The target is a DUF6894 domain-containing protein from Rhizobiaceae, possibly a single domain of it, and the binder is an antibody Fv.

Target sequence: MPQRYFFHIRKHNHLQLDPEGVELPSHTAALEEAVEAARELLAVKVRNGEVVNGDQFEITDEKGQIIHVLPFRSVLRLKD

Starting design: VH: QVQLQQSGPELEKPGASVKISCKASGYTDTNYYMNWVKQSHGKSLEWIGLINSETGRTSYNQKFRGKATLTVDKSSSTAYMDLLSLTSEDSAVYFCARSDIGETDFAYWGSGTPVTVSS VL: DIELTQSPAIMSASPGEKVTMTCSASSSVSYIHWYQQKSGTSPKRWIYDTSNLDSGVPGRFSGSGSGNSYSLTISSVEAEDDATYYCQQTLEIPYTFGSGTKVEIK

Numbering is sequential along each chain. The prefixes H: and L: mark the binder's heavy and light chains, and unprefixed residues belong to the target. All structures and binding effects are computed rather than measured, and may be mistaken.

In the starting model, the heavy chain lies across target strands bearing Arg10, Gln56, Glu58 and Val69, and forms a backbone hydrogen bond with neighboring Ile66. CDR-H3 and the light chain reach Pro71 and the helical residues Arg73 and Ser74.

## Step 1: H:Y33H

H:Y33H scores far below the starting design and is discarded. In CDR-H1, H:Tyr33 hydrogen-bonds to Gln56 and Glu58 while resting against Glu58 and Val69. Histidine yields no reliable model of the complex, perhaps because its shorter ring cannot span these partners.

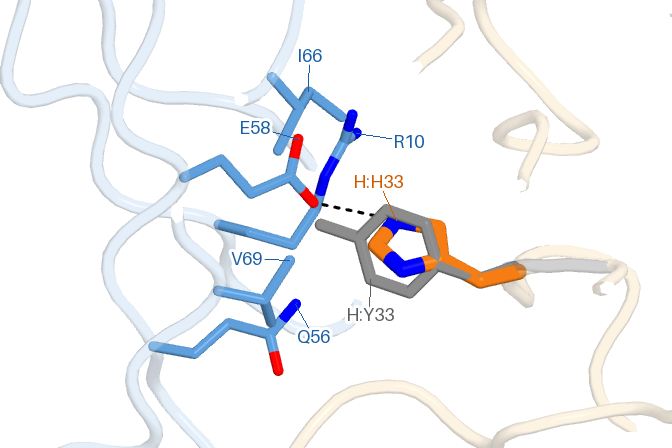
H:Y33H near Gln56, Glu58 and Val69, with the old side chain gray, the new one orange and target residues blue. In every panel, a dashed line is a polar contact in that particular model; the text follows the consensus of the predictions, so the two can differ.

## Step 2: H:Y33W

With H:Y33W, predicted affinity falls sharply, and the starting design stays. Tryptophan offers a larger aromatic surface but lacks tyrosine's hydroxyl. The binder's placement becomes uncertain, so its contacts cannot be assessed.

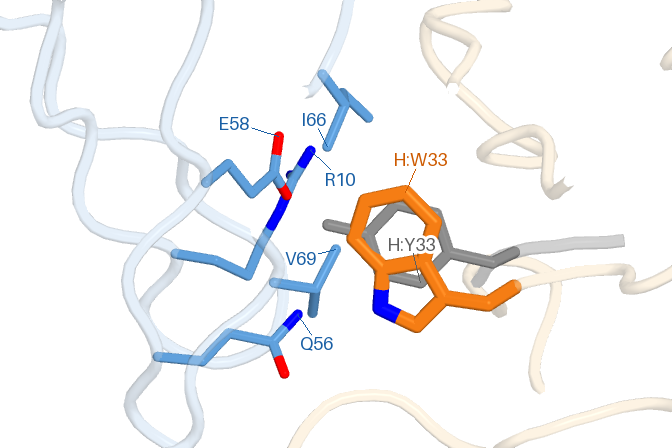
H:Y33W beside Gln56, Glu58 and Val69.

## Step 3: H:T55A

H:T55A scores level with the starting design and is not kept. This CDR-H2 side chain only grazes the target, at Leu15 as threonine and Arg10 as alanine. Elsewhere, H:Arg57 gains contact with Thr60, while hydrogen bonds from H:Asn31 to Arg10 and H:Asn52 to Glu58 disappear, with no evident net effect.

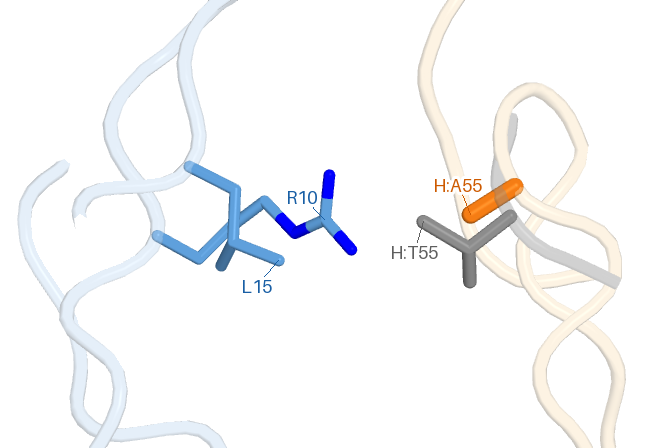
H:T55A near Arg10 and Leu15.

## Step 4: L:S30L

L:S30L outperforms the starting design in silico and becomes the best design so far. Serine in CDR-L1 only brushes Ser74, whereas leucine lightly touches Val35, Leu70, Ser74 and Val75, and L:Glu92 now meets Leu31. A longer nonpolar side chain plausibly suits this largely hydrophobic patch. The gain comes despite the loss of the same two asparagine hydrogen bonds and the H:Arg57 salt bridge to Glu58.

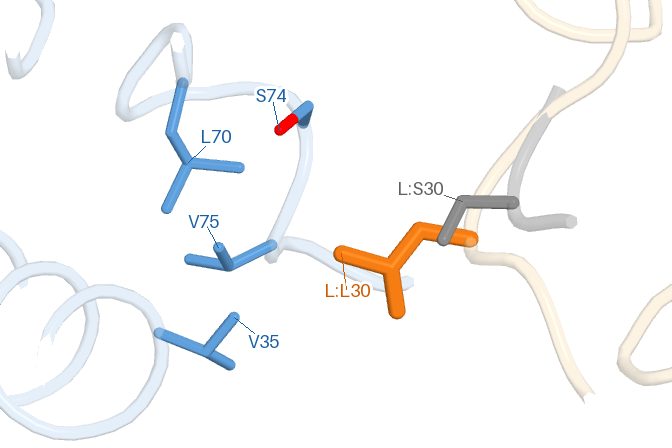
L:S30L with Val35, Leu70, Ser74 and Val75.

## Step 5: L:Y31P

Predicted affinity falls with L:Y31P, which is dropped. Tyrosine in CDR-L1 lies against Ser74, but proline keeps no lasting contact, probably for lack of reach, and may also constrain the loop. The H:Gly102 backbone loses a hydrogen bond to Arg73, and bonds gained by H:Asn31 and H:Asn52 do not compensate.

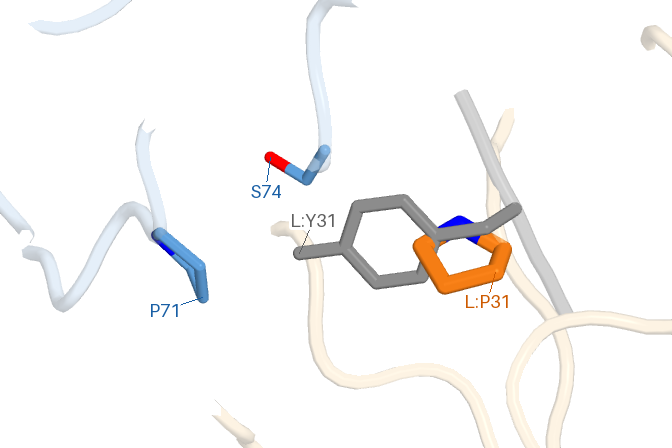
L:Y31P near Pro71 and Ser74.

## Step 6: H:N52R

H:N52R underperforms the best design so far by a wide margin in silico and is rejected. The CDR-H2 asparagine sits at the fringe of Arg10 and Glu58, and arginine leaves the complex without a dependable model. Although it could pair with Glu58, its bulk and positive charge may be unwelcome beside Arg10.

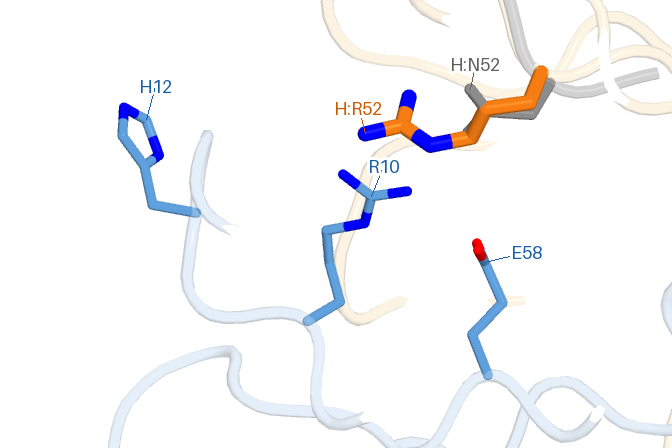
H:N52R near Arg10, His12 and Glu58.

## Step 7: H:Y33R

H:Y33R scores far below the best design so far and is set aside. No convincing binding arrangement emerges. A positive charge near Glu58 apparently cannot replace tyrosine's combination of ring packing and hydrogen bonding.

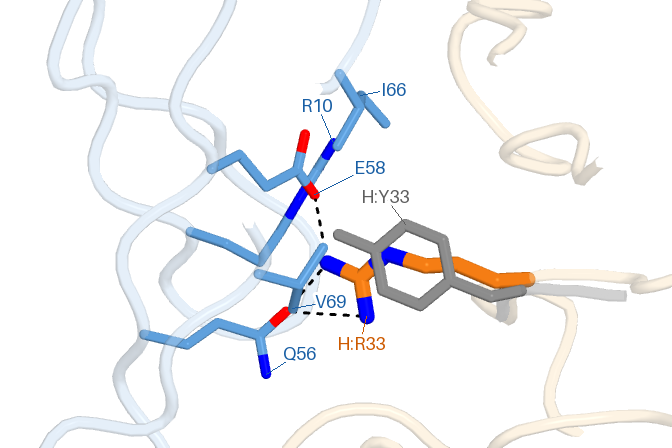
H:Y33R with Arg10, Gln56, Glu58 and Val69.

## Step 8: H:T104I

H:T104I lowers predicted affinity, so threonine stays in CDR-H3. Threonine contacts Val69 and Pro71, while isoleucine contacts Pro71 and Ser74. H:Asn52 and H:Arg57 regain their bonds to Glu58, but H:Gly102 loses its bond to Arg73. The larger side chain may shift the loop unfavorably.

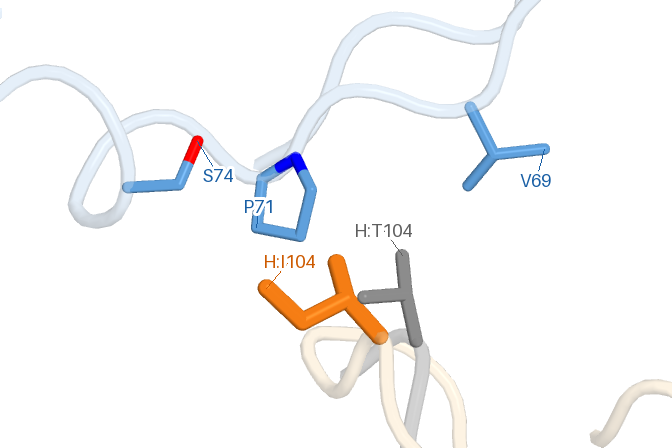
H:T104I beside Val69, Pro71 and Ser74.

## Step 9: H:Y33K

Predicted affinity drops steeply with H:Y33K, and the mutation is discarded. Like arginine, lysine gives no trustworthy placement. Its flexible, charged chain is probably a poor substitute for a flat ring against Glu58 and Val69.

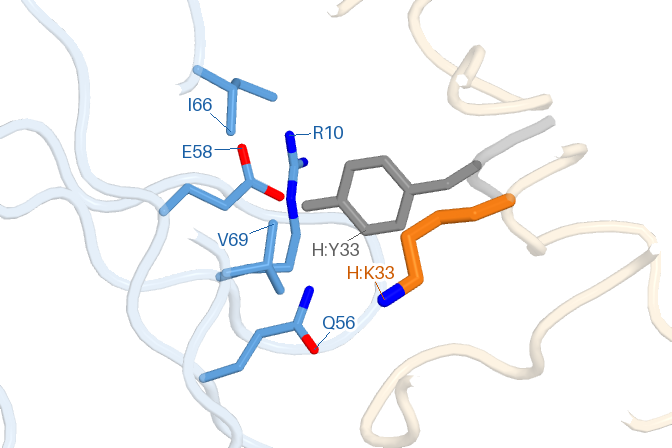
H:Y33K near Gln56, Glu58 and Val69.

## Step 10: H:Y33W

H:Y33W, now made alongside L:Leu30, underperforms the best design so far in silico and is not kept. This time the contacts can be read: tryptophan hydrogen-bonds to Gln56 and lies against Glu58, Ile66 and Val69. The hydrogen bond to Glu58 is gone, as is the contact between L:Glu92 and Leu31. Extra packing seems not to make up for the missing hydroxyl.

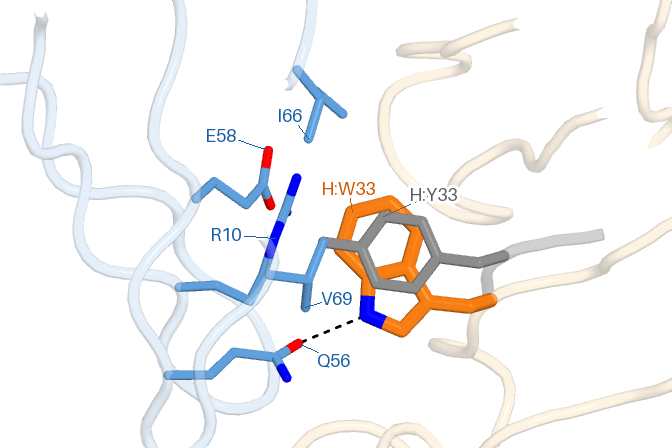
H:Y33W with Gln56, Glu58, Ile66 and Val69.

## Step 11: L:L91Y

Predicted affinity rises with L:L91Y, which is carried forward with L:S30L. Leucine in CDR-L3 contacts Leu31, and tyrosine extends that contact to Val35, one helical turn away. The broad ring likely covers more of this nonpolar face. New hydrogen bonds from H:Asn31 to the His12 backbone and H:Asn52 to Arg10 may also contribute.

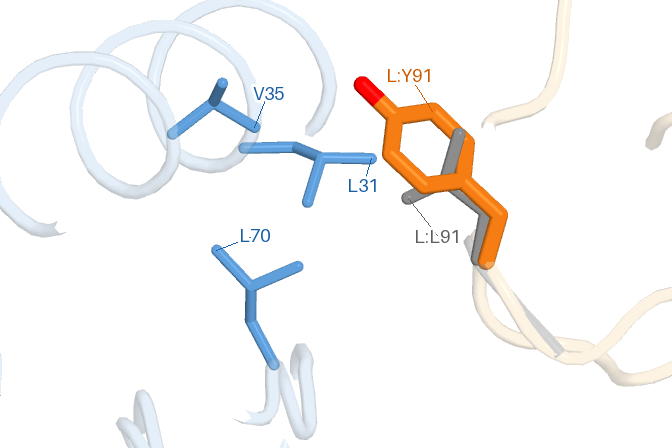
L:L91Y with Leu31, Val35 and Leu70.

## Step 12: L:I32V

L:I32V leaves predicted affinity essentially unchanged and is not adopted. Neither side chain at this CDR-L1 position engages the target consistently, so removing one carbon has little to disturb at the interface.

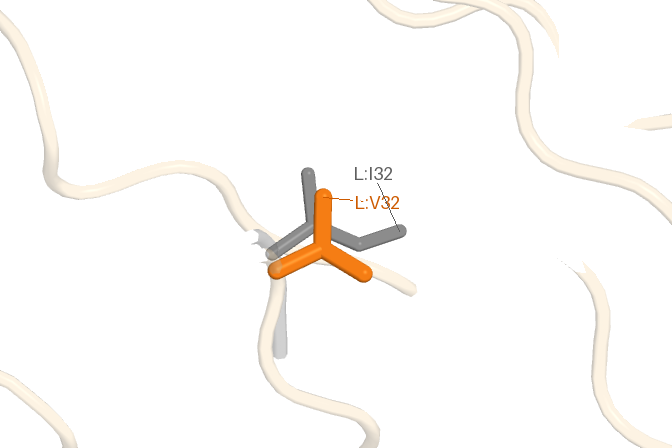
L:I32V, with no target residue close enough to draw.

## Step 13: H:S59A

H:S59A scores on a par with the best design so far, which stands. Serine in CDR-H2 touches Ile66 and hydrogen-bonds to its backbone. Alanine keeps only the packing, suggesting that this hydrogen bond adds little.

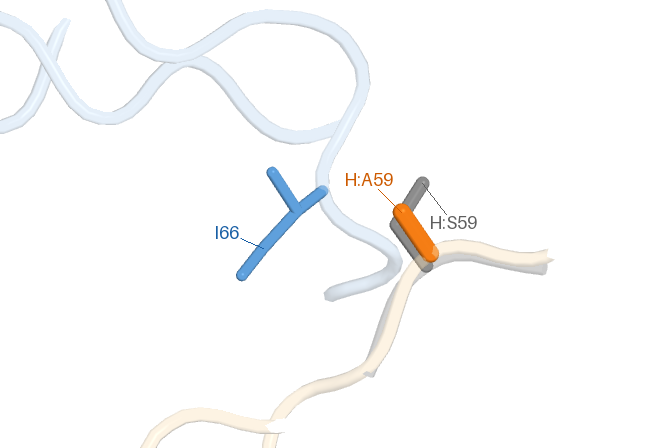
H:S59A beside Ile66.

## Step 14: H:Y33A

H:Y33A underperforms badly in silico and is rejected. Alanine removes both the ring and the hydroxyl that engage Gln56, Glu58 and Val69, and the binder can no longer be placed with confidence. Since even a small side chain fares poorly, crowding alone is unlikely to explain the losses here.

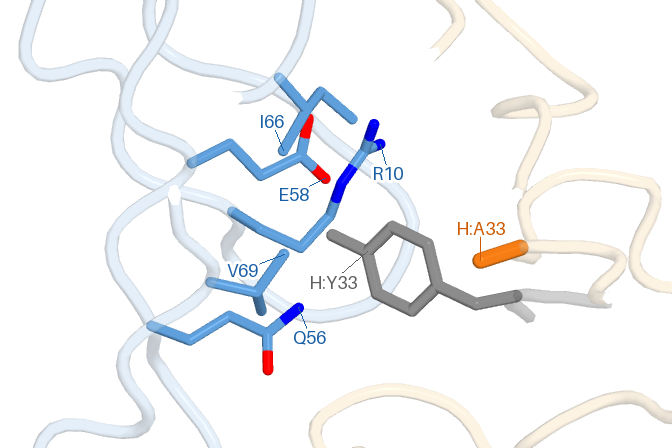
H:Y33A near Gln56, Glu58 and Val69.

## Step 15: L:Y31Q

L:Y31Q scores above the best design so far and is carried forward. Glutamine preserves tyrosine's contact with Ser74 and adds a hydrogen bond to its backbone, while H:Asp29 gains one to His12. Together with the proline result, this suggests that the position rewards reach and a well-placed polar group, and needs no ring.

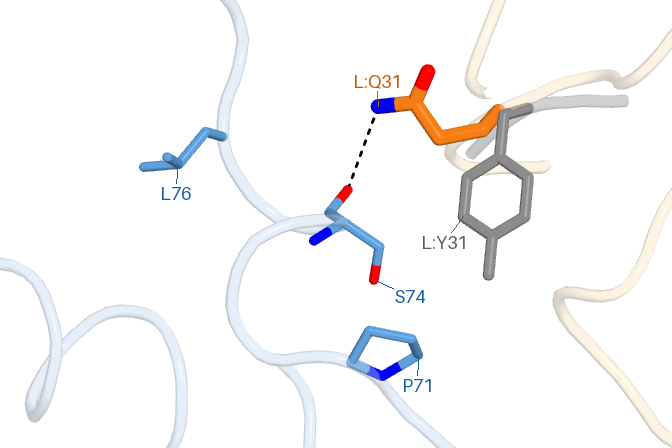
L:Y31Q with Pro71, Ser74 and Leu76.

## Step 16: L:D54Q

Predicted affinity holds steady with L:D54Q, and aspartate is retained. This CDR-L2 position makes no persistent target contact with either residue, which probably explains why its charge matters little.

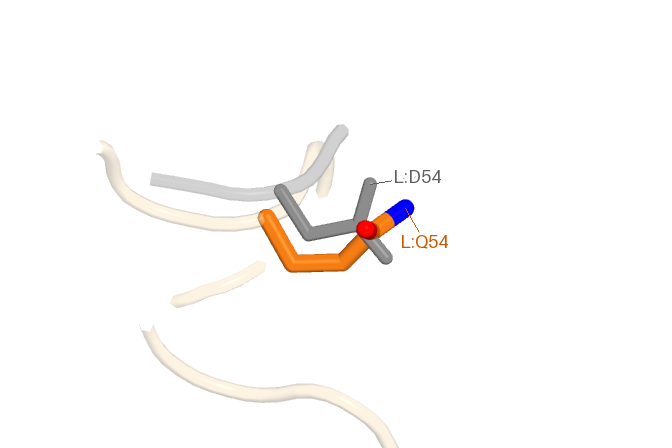
L:D54Q, with no target residue within drawing range.

## Step 17: L:L30P

L:L30P scores below the best design so far and is dropped. Leucine by now rests against Val75, whereas proline only skims Ser74, and a new contact between L:Tyr91 and Leu70 does not offset the loss. Like serine, proline appears too short to reach the hydrophobic patch.

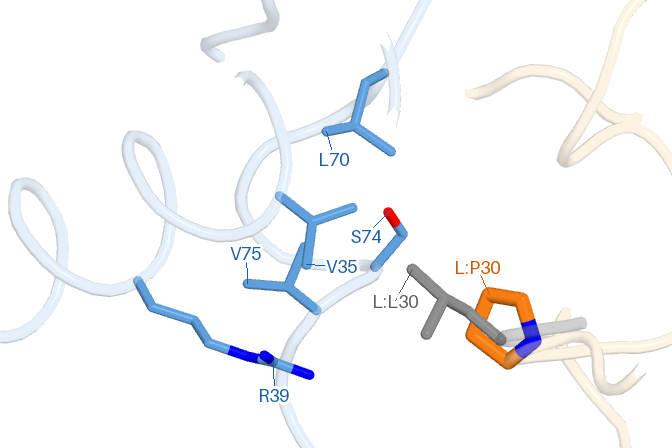
L:L30P near Val35, Leu70, Ser74 and Val75.

## Final design

The best design overall comes from step 15 and carries L:S30L/L:Y31Q/L:L91Y. It far outperforms the starting design in silico, and its interface is modelled with confidence.

Final sequence: VH: QVQLQQSGPELEKPGASVKISCKASGYTDTNYYMNWVKQSHGKSLEWIGLINSETGRTSYNQKFRGKATLTVDKSSSTAYMDLLSLTSEDSAVYFCARSDIGETDFAYWGSGTPVTVSS VL: DIELTQSPAIMSASPGEKVTMTCSASSSVLQIHWYQQKSGTSPKRWIYDTSNLDSGVPGRFSGSGSGNSYSLTISSVEAEDDATYYCQQTYEIPYTFGSGTKVEIK

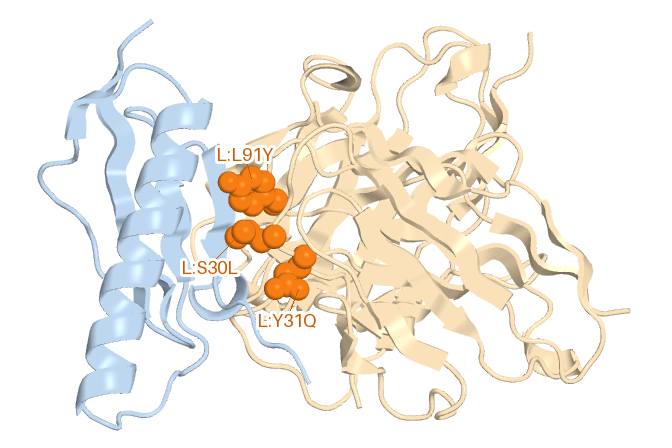
The final complex, with the target pale blue, the binder pale orange and side chains that differ from the start as orange spheres.

## What the predictions favor

On the target's strands, the predictions favor tyrosine at H:33, which hydrogen-bonds to Gln56 and Glu58 and covers Val69. Histidine, tryptophan, arginine, lysine and alanine all lower predicted affinity. Nearby, asparagine is preferred to arginine at H:52, and threonine to isoleucine at H:104, against Val69 and Pro71.

The final model also has backbone hydrogen bonds from H:Thr58 to Ile66 and H:Gly102 to Gln56, a salt bridge from H:Glu54 to Arg10, a hydrogen bond from H:Asp29 to His12, and H:Ile101 against Arg10 and His12. None of these binder positions is tested by mutation.

The computed gains come where the light chain meets the target's helices: leucine at L:30 for Val75, tyrosine at L:91 for Leu31 and Val35, and glutamine at L:31 for the Ser74 backbone. The mutations tried at H:55, H:59, L:32 and L:54 make little difference. The predictions argue against proline at L:30 or L:31, arginine at H:52 and, above all, replacing H:Tyr33.